# Side-chain preferences at the interface of a nanobody and uridine kinase

The starting design is a 124-residue nanobody modelled against uridine kinase from Pontibacillus, with all three CDR loops touching the target. Both chains are numbered sequentially, without an antibody numbering scheme.

Target sequence: MLDPNKLKGSLNRNRRYVIGIDGLSRSGKTTFVEKVKAILEKKQIDCTIIHLDHHIVEKHERYQTGMDSWVEYYHLQWDVERLRDALFRELATASSLTLPFYYYAKDECRDEEIRLPSEGVIVVEGVFLQREEWRAYLDHVYFLDCPRETRFNRESEHTQANINKFQERYWKAEDYYMNKVHPLSKADHVLLT

Starting nanobody: QVQLQESGGGLVQAGGSLRLSCAASGRTRRINVMGWFRQAPGKEREFVAAVSWYEDRTYYADSVKGRFTISRDNAKNTVFLQMNSLKPEDTAVYYCAGNRRGDRRRNPSEINYWGKGTQVTVSS

Predicted complex (target, then binder):
Amino acid sequence: MLDPNKLKGSLNRNRRYVIGIDGLSRSGKTTFVEKVKAILEKKQIDCTIIHLDHHIVEKHERYQTGMDSWVEYYHLQWDVERLRDALFRELATASSLTLPFYYYAKDECRDEEIRLPSEGVIVVEGVFLQREEWRAYLDHVYFLDCPRETRFNRESEHTQANINKFQERYWKAEDYYMNKVHPLSKADHVLLT
Amino acid sequence: QVQLQESGGGLVQAGGSLRLSCAASGRTRRINVMGWFRQAPGKEREFVAAVSWYEDRTYYADSVKGRFTISRDNAKNTVFLQMNSLKPEDTAVYYCAGNRRGDRRRNPSEINYWGKGTQVTVSS
């Protein structure tokens, strides 16, 4: 649970406080982000939300690459090193960010500038958020822990029909994350969702 | 925009060992497999070994299996070829190779990026 009084003690005029909201797909991150945003607004703390799924690469870099499907999702869906350098390293202090934004309709990435307020909180939300390249730049991480069966049941029936894609791509990548990165132990707070 | 730089070649006696290195620089994000080819005088360039960049999979030509070991250091964008029990027929220019497609690693005509090569000479 976010404690805005503890948070105010951590705020610094020369840097922003970075909250990570980690969890596997369909774990309730969107709902939790809105709750955090509401708490911060009530306390008049500036809040900027960054969603990692806006910053994925074009399909030709993450599908039909000749790698296993789970590798494509875990290692290739994001340009991990570019996001480390252009996003994560810059979250606390930069005046603006230049990030690749993914446009689904055209399958295109375009670099765009985001201006950041000089103080307040940045919330970064996404899957696999605590990977080695990124974790050090997050000041406080919430992990939304939700059982796989529950998360799968939250997918549309149409999406659920492609069980092989879940078995070979999504669930293998999730298992890799949970078993090699250990996000439950690295998070500052684990929430059951 | 990818550059591949080999090192570690030289002259060695039969039965000896050498370790080749290849450092990649530039836009290396597009490399899903790296490996080695070799070309002896008067022969076509042939596959030696490859390693997948994000998987624990290695591939070897039959002629080098058991003698050569490929490995990688992802943090340094570097691939290594440990060559043991060297034979005179291993004498060749060794080329580092990198490819965008992880399943295209054996046919020279499918390779996207090449190094300049490093000479390995095995004396009898």

In CDR1, Arg29 forms a salt bridge with the target's Glu61 and lies against its Leu76 and Asp79. CDR1's Asn32 and CDR2's Tyr54 and Glu55 gather around the target's Met67, while CDR2's Arg57 pairs with the neighbouring Asp68. CDR3 follows the target loop from Gln64 to Gly66.

All structures and binding changes described here are computed, and none is measured. Each step makes one edit to the baseline, the most favourably predicted design at that point.

## The surface around the target's Met67

Scored against the starting baseline, N32A is predicted to bind far worse. The binder's Ala32 still touches the target's Met67, as Asn32 does, so the contacts leave the loss unexplained. The amide may help shape the binder's own loops.

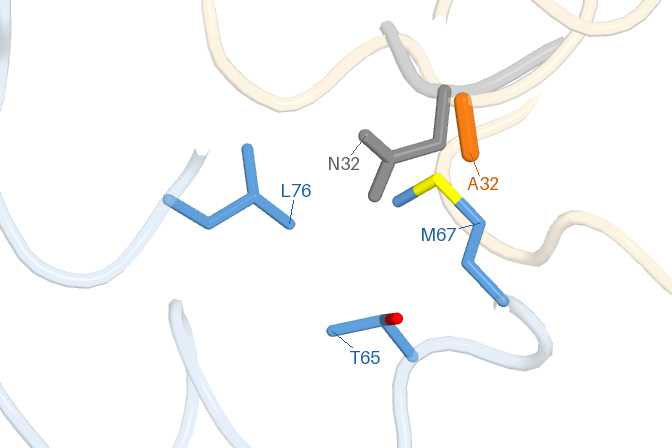
N32A near the target's Thr65, Met67 and Leu76, with the old side chain gray, the new one orange and target residues blue. Dashes in these pictures mark polar contacts in a single prediction; the discussion ignores those that don't recur across predictions.

For S52Y, the computed verdict is strongly destabilizing for binding. The binder's Ser52 only grazes the target's Met67, whereas tyrosine rests against it. The added contact brings no benefit, perhaps because a ring crowds this spot.

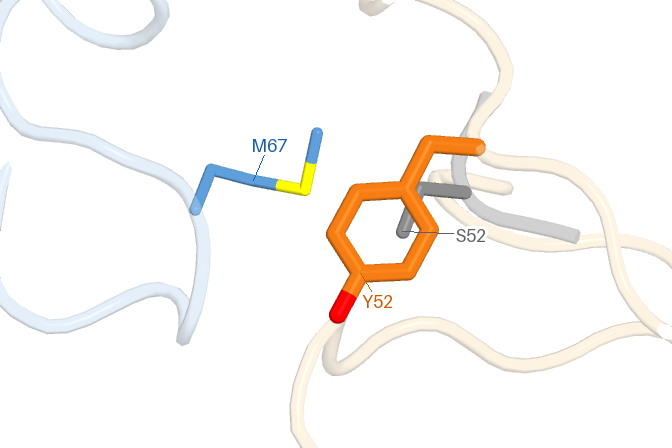
S52Y beside the target's Met67.

The edit Y54F leaves predicted affinity about unchanged, and the baseline stands. Phenylalanine covers the same target residues as tyrosine: Met67, Val71, His75 and Leu76. The hydroxyl therefore appears dispensable on this largely nonpolar patch.

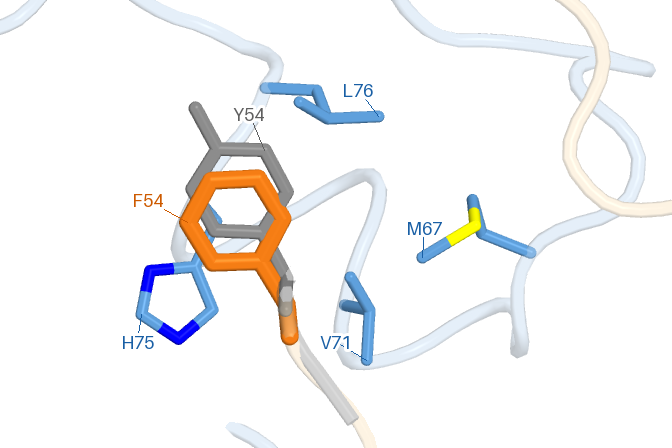
Y54F with the target's Met67, Val71, His75 and Leu76.

Y54L makes the modelled binder far less sticky toward the target. No reliable placement emerges for this variant, so its contacts cannot be read. Leucine is hydrophobic but branched, which suggests that the patch needs the flat face of a ring.

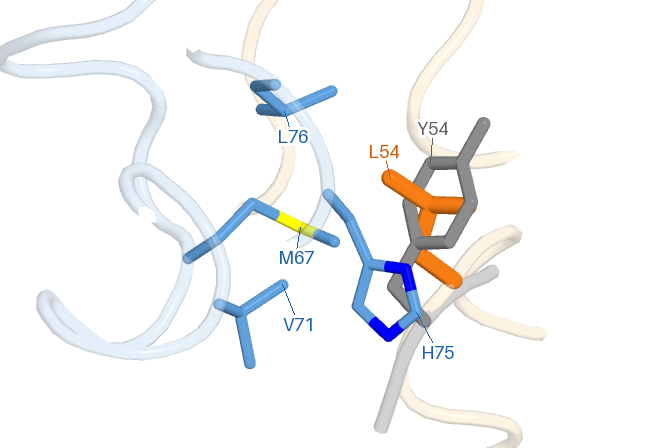
Y54L with the target's Met67, Val71, His75 and Leu76.

When Y54H is compared with the baseline, its predicted binding is judged equivalent, and it is not adopted. Histidine keeps the target's Met67, Val71 and His75 but no longer reaches Leu76. Even a smaller, more polar ring seems to serve.

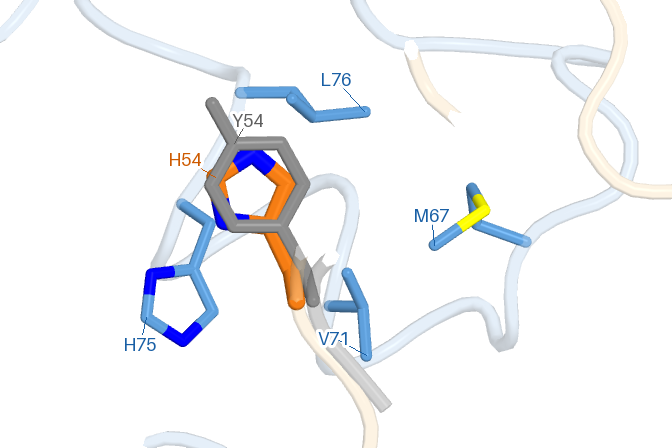
Y54H with the target's Met67, Val71, His75 and Leu76.

## CDR1 and the target's Asp79 to Arg82

The computed verdict on R29H is stabilizing for binding, and it becomes the baseline. Arg29's salt bridge to the target's Glu61 and hydrogen bond to the Leu76 backbone disappear. His29 instead bonds to the target's His75 backbone, lies against Val80 and Glu81, and bonds to Glu81 through its own backbone.

Meanwhile, the binder's Arg30 moves against the target's Leu76 and bonds to the backbones of Glu61 and Leu76, while the binder's Tyr54 lets go of Leu76. The gain plausibly comes from this resettling of CDR1, in which a neighbouring arginine takes over part of the old one's role.

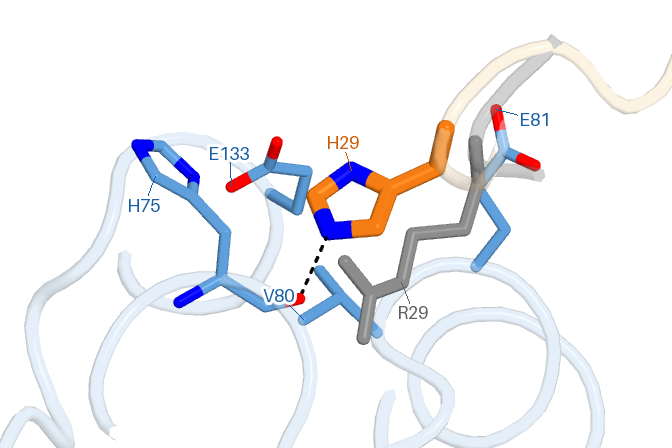
R29H near the target's His75, Val80, Glu81 and Glu133, with the old binder superposed on the new pose.

R27K sharply lowers predicted affinity. In the new baseline, the binder's Arg27 forms a salt bridge with the target's Asp79 and leans on Arg82, but lysine finds no lasting partner. The binder's His29 shifts from Val80 and Glu81 to Asp79, and its Arg30 loses the Glu61 backbone bond. Positive charge alone appears insufficient without arginine's reach and broad guanidinium group.

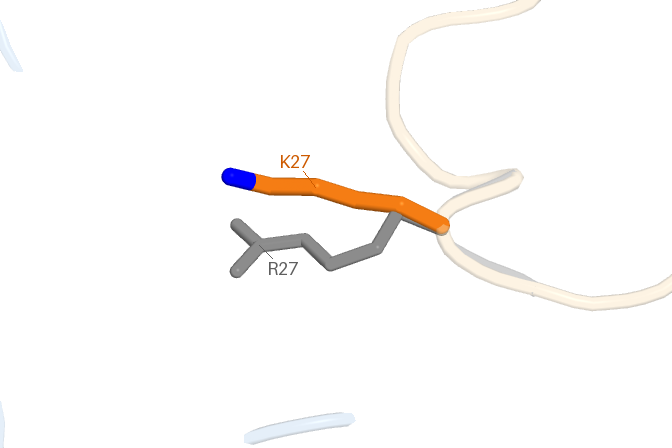
R27K, with the old binder superposed on the new pose and no target residue near enough to draw.

T28N is expected to leave the binder less sticky. Threonine just brushes the target's Glu81, and asparagine just brushes Asp79. More tellingly, the binder's His29 loses its hydrogen bonds to the target's His75 and Glu81 and its contact with Val80. The β-branched threonine may hold its neighbour in position.

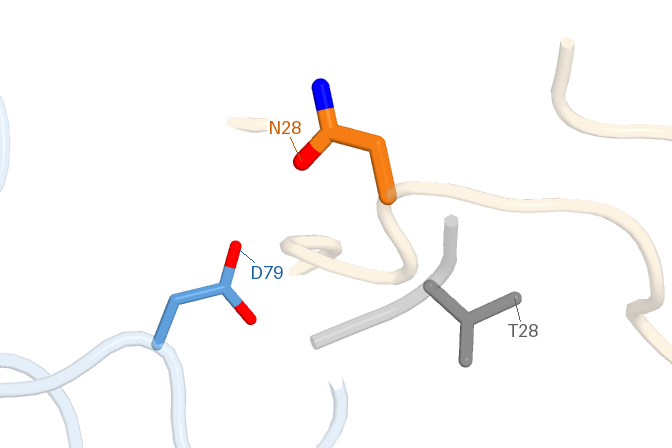
T28N beside the target's Asp79, with the old binder superposed on the new pose.

## CDR2 and the target's Asp68

Set against the baseline, S52G is predicted to bind far worse. Serine's light touch on the target's Met67 vanishes, and the binder's Glu55 no longer nestles against the target's Asp68 and Val71. Since tyrosine also fares badly, position 52 seems to need a small side chain that supports the loop.

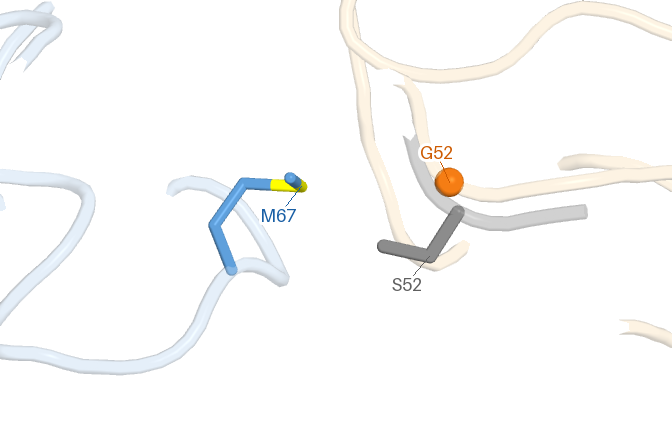
S52G beside the target's Met67.

R57Y is computed to be destabilizing for binding. The salt bridge to the target's Asp68 is lost with nothing in its place, and the binder's Asp103 leaves the target's Gly66. Arginine probably also offsets the repulsion between Asp68 and the binder's nearby Glu55, which neutral tyrosine cannot do.

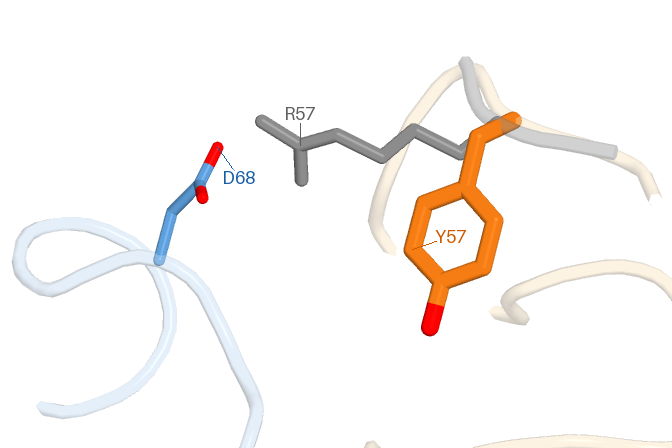
R57Y beside the target's Asp68.

## CDR3 and the target's Gln64 to Met67

With R101P, predicted affinity falls steeply. The binder's Arg101 hydrogen-bonds to the target's Gln64 backbone and rests on Thr65, whereas the proline variant cannot be placed with confidence. Proline donates no hydrogen bond and restricts the backbone, and either could matter here.

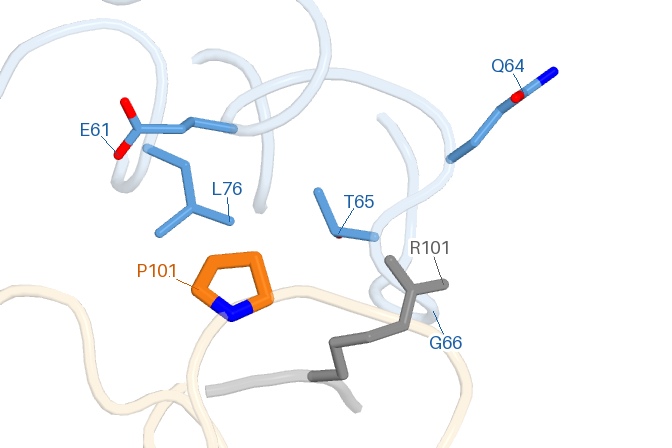
R101P near the target's Glu61, Gln64, Thr65, Gly66 and Leu76.

G102A renders the modelled binder much less sticky. Alanine preserves glycine's main-chain hydrogen bond with the target's Thr65 and adds contacts with Gly66 and Met67. The contacts do not account for the loss, but even a methyl group may crowd two closely apposed backbones.

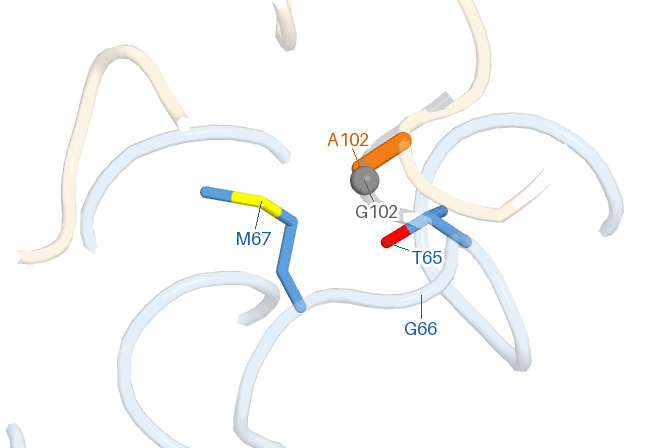
G102A with the target's Thr65, Gly66 and Met67.

The predicted binding of G102N is judged far worse than the baseline's. Asparagine retains the bond to the target's Thr65, touches Gly66 and Met67, and adds a hydrogen bond to the Gly66 backbone. That bond seemingly cannot repay the cost of giving up glycine's small size or conformational freedom.

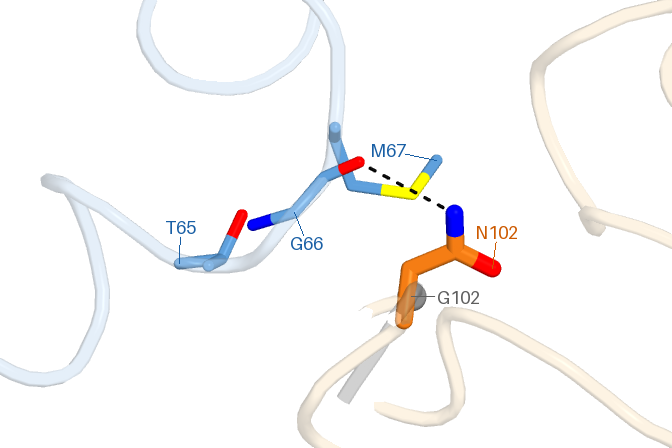
G102N with the target's Thr65, Gly66 and Met67.

For R101Y, the computed verdict is destabilizing for binding. Tyrosine still rests on the target's Thr65 but lacks the bond to Gln64. Farther away, the binder's His29 trades its contacts with the target's His75, Val80 and Glu81 for Leu76 and Asp79, and the binder's Tyr54 regains Leu76. Arg101 may thus help set the whole binder's orientation.

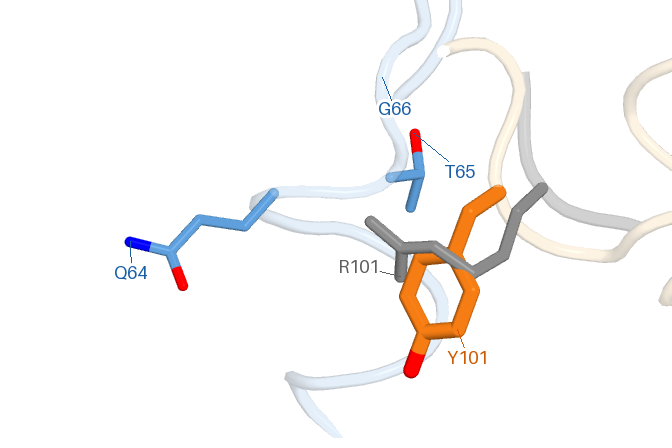
R101Y with the target's Gln64, Thr65 and Gly66.

## Across the target's helices and the adjoining loop

R27I greatly reduces predicted affinity. Isoleucine replaces neither the salt bridge to the target's Asp79 nor the contact with Arg82. The binder's Thr28 settles against the target's Glu81, and its His29 exchanges the bond to His75's backbone for bonds to that side chain and Glu133. These apparently do not compensate for losing the arginine.

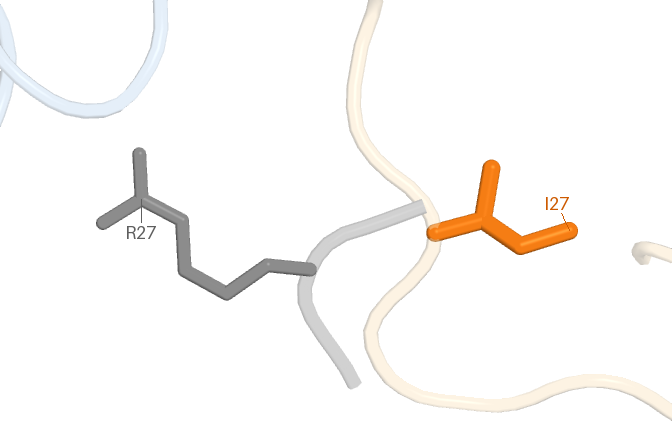
R27I, with the old binder superposed on the new pose and no target residue near enough to draw.

Y54W is predicted to make the binder stickier and is carried forward, giving the baseline R29H/Y54W. Tryptophan touches the same target residues as tyrosine now does, Met67, Val71 and His75, and the binder's Arg30 gains a hydrogen bond to the target's Trp78 backbone. The broader ring may cover the patch more fully, consistent with the aromatic preference seen earlier.

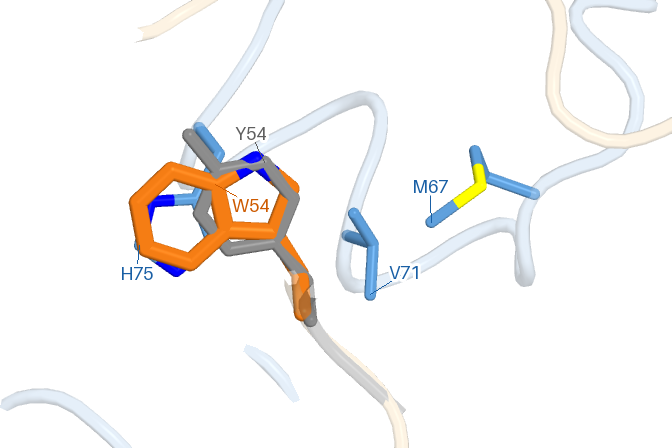
Y54W with the target's Met67, Val71 and His75.

Compared with this baseline, R27Q is predicted to bind far worse. The binder's Arg27 now lies along the target's Glu81 and Arg82 and pairs with Asp85, while the glutamine variant yields no dependable arrangement. As with lysine and isoleucine, the missing guanidinium is a likely cause.

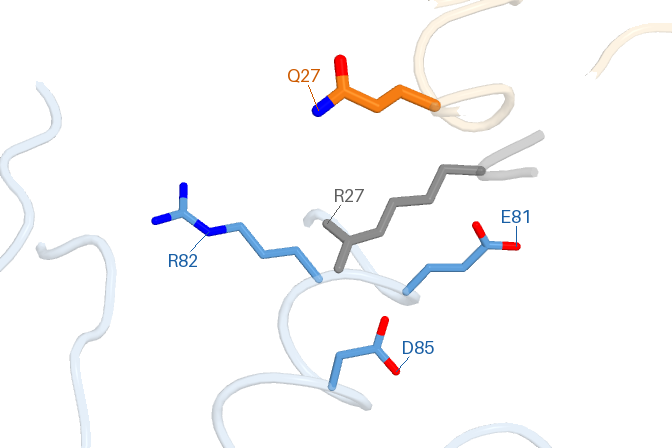
R27Q with the target's Glu81, Arg82 and Asp85.

G102D is computed to be strongly destabilizing for binding. Aspartate keeps the main-chain bond to the target's Thr65 and adds contacts with Gly66 and Met67. The binder's Arg57 gains a bond to the target's Gly66 backbone, but its Arg30 loses the one to Trp78. Because neutral replacements also fare badly, the mere presence of a side chain seems a likelier cause than charge.

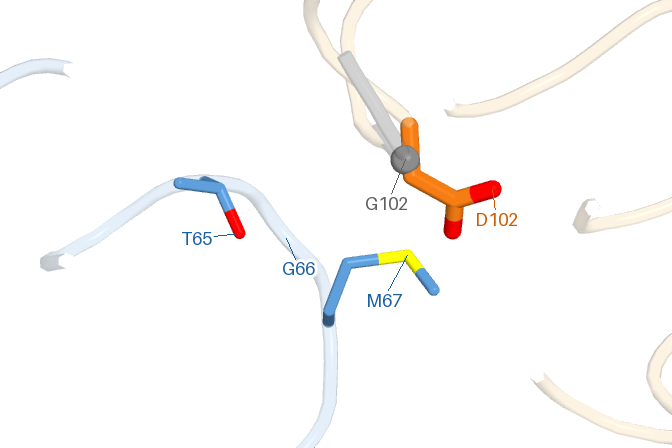
G102D with the target's Thr65, Gly66 and Met67.

## What the target asks of a binder

The best design overall is R29H/Y54W, which has a confidently modelled interface and is predicted to bind better than the starting nanobody.

Its sequence: QVQLQESGGGLVQAGGSLRLSCAASGRTHRINVMGWFRQAPGKEREFVAAVSWWEDRTYYADSVKGRFTISRDNAKNTVFLQMNSLKPEDTAVYYCAGNRRGDRRRNPSEINYWGKGTQVTVSS

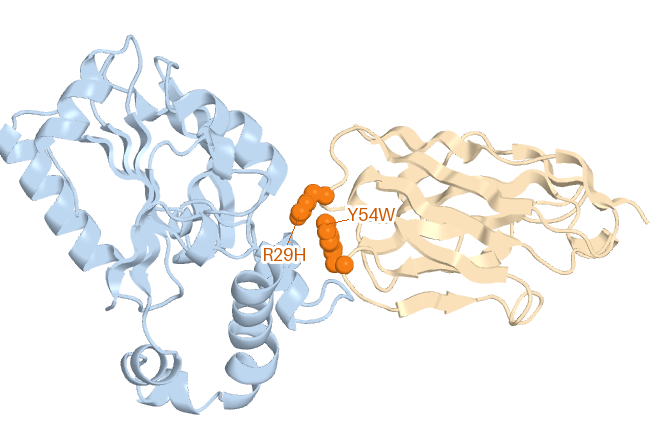
The whole complex, with the target pale blue, the binder pale orange and the side chains changed by R29H/Y54W as orange spheres.

The predictions favour an aromatic ring at binder position 54, preferably tryptophan, over the target's Met67, Val71 and His75. In CDR1 they favour histidine at 29, beside the target's His75, Val80 and Glu81, with threonine at 28 and asparagine at 32.

They also favour arginine at binder positions 27, 57 and 101, facing the target's Asp79 or Asp85, its Asp68, and its Gln64 backbone, respectively. The binder's Arg30 and Arg100 both pair with the target's Glu61 in the final model, though neither is tested by an edit. Where the fit appears tight, the predictions prefer serine at binder position 52 and glycine at 102.

The edits to avoid are those that remove the tested arginines at 27, 57 or 101, put leucine at 54, enlarge or strip the side chain at 52, or add one at 102. Extra contacts alone are a poor guide on this surface, since several edits that add them are predicted to weaken binding greatly.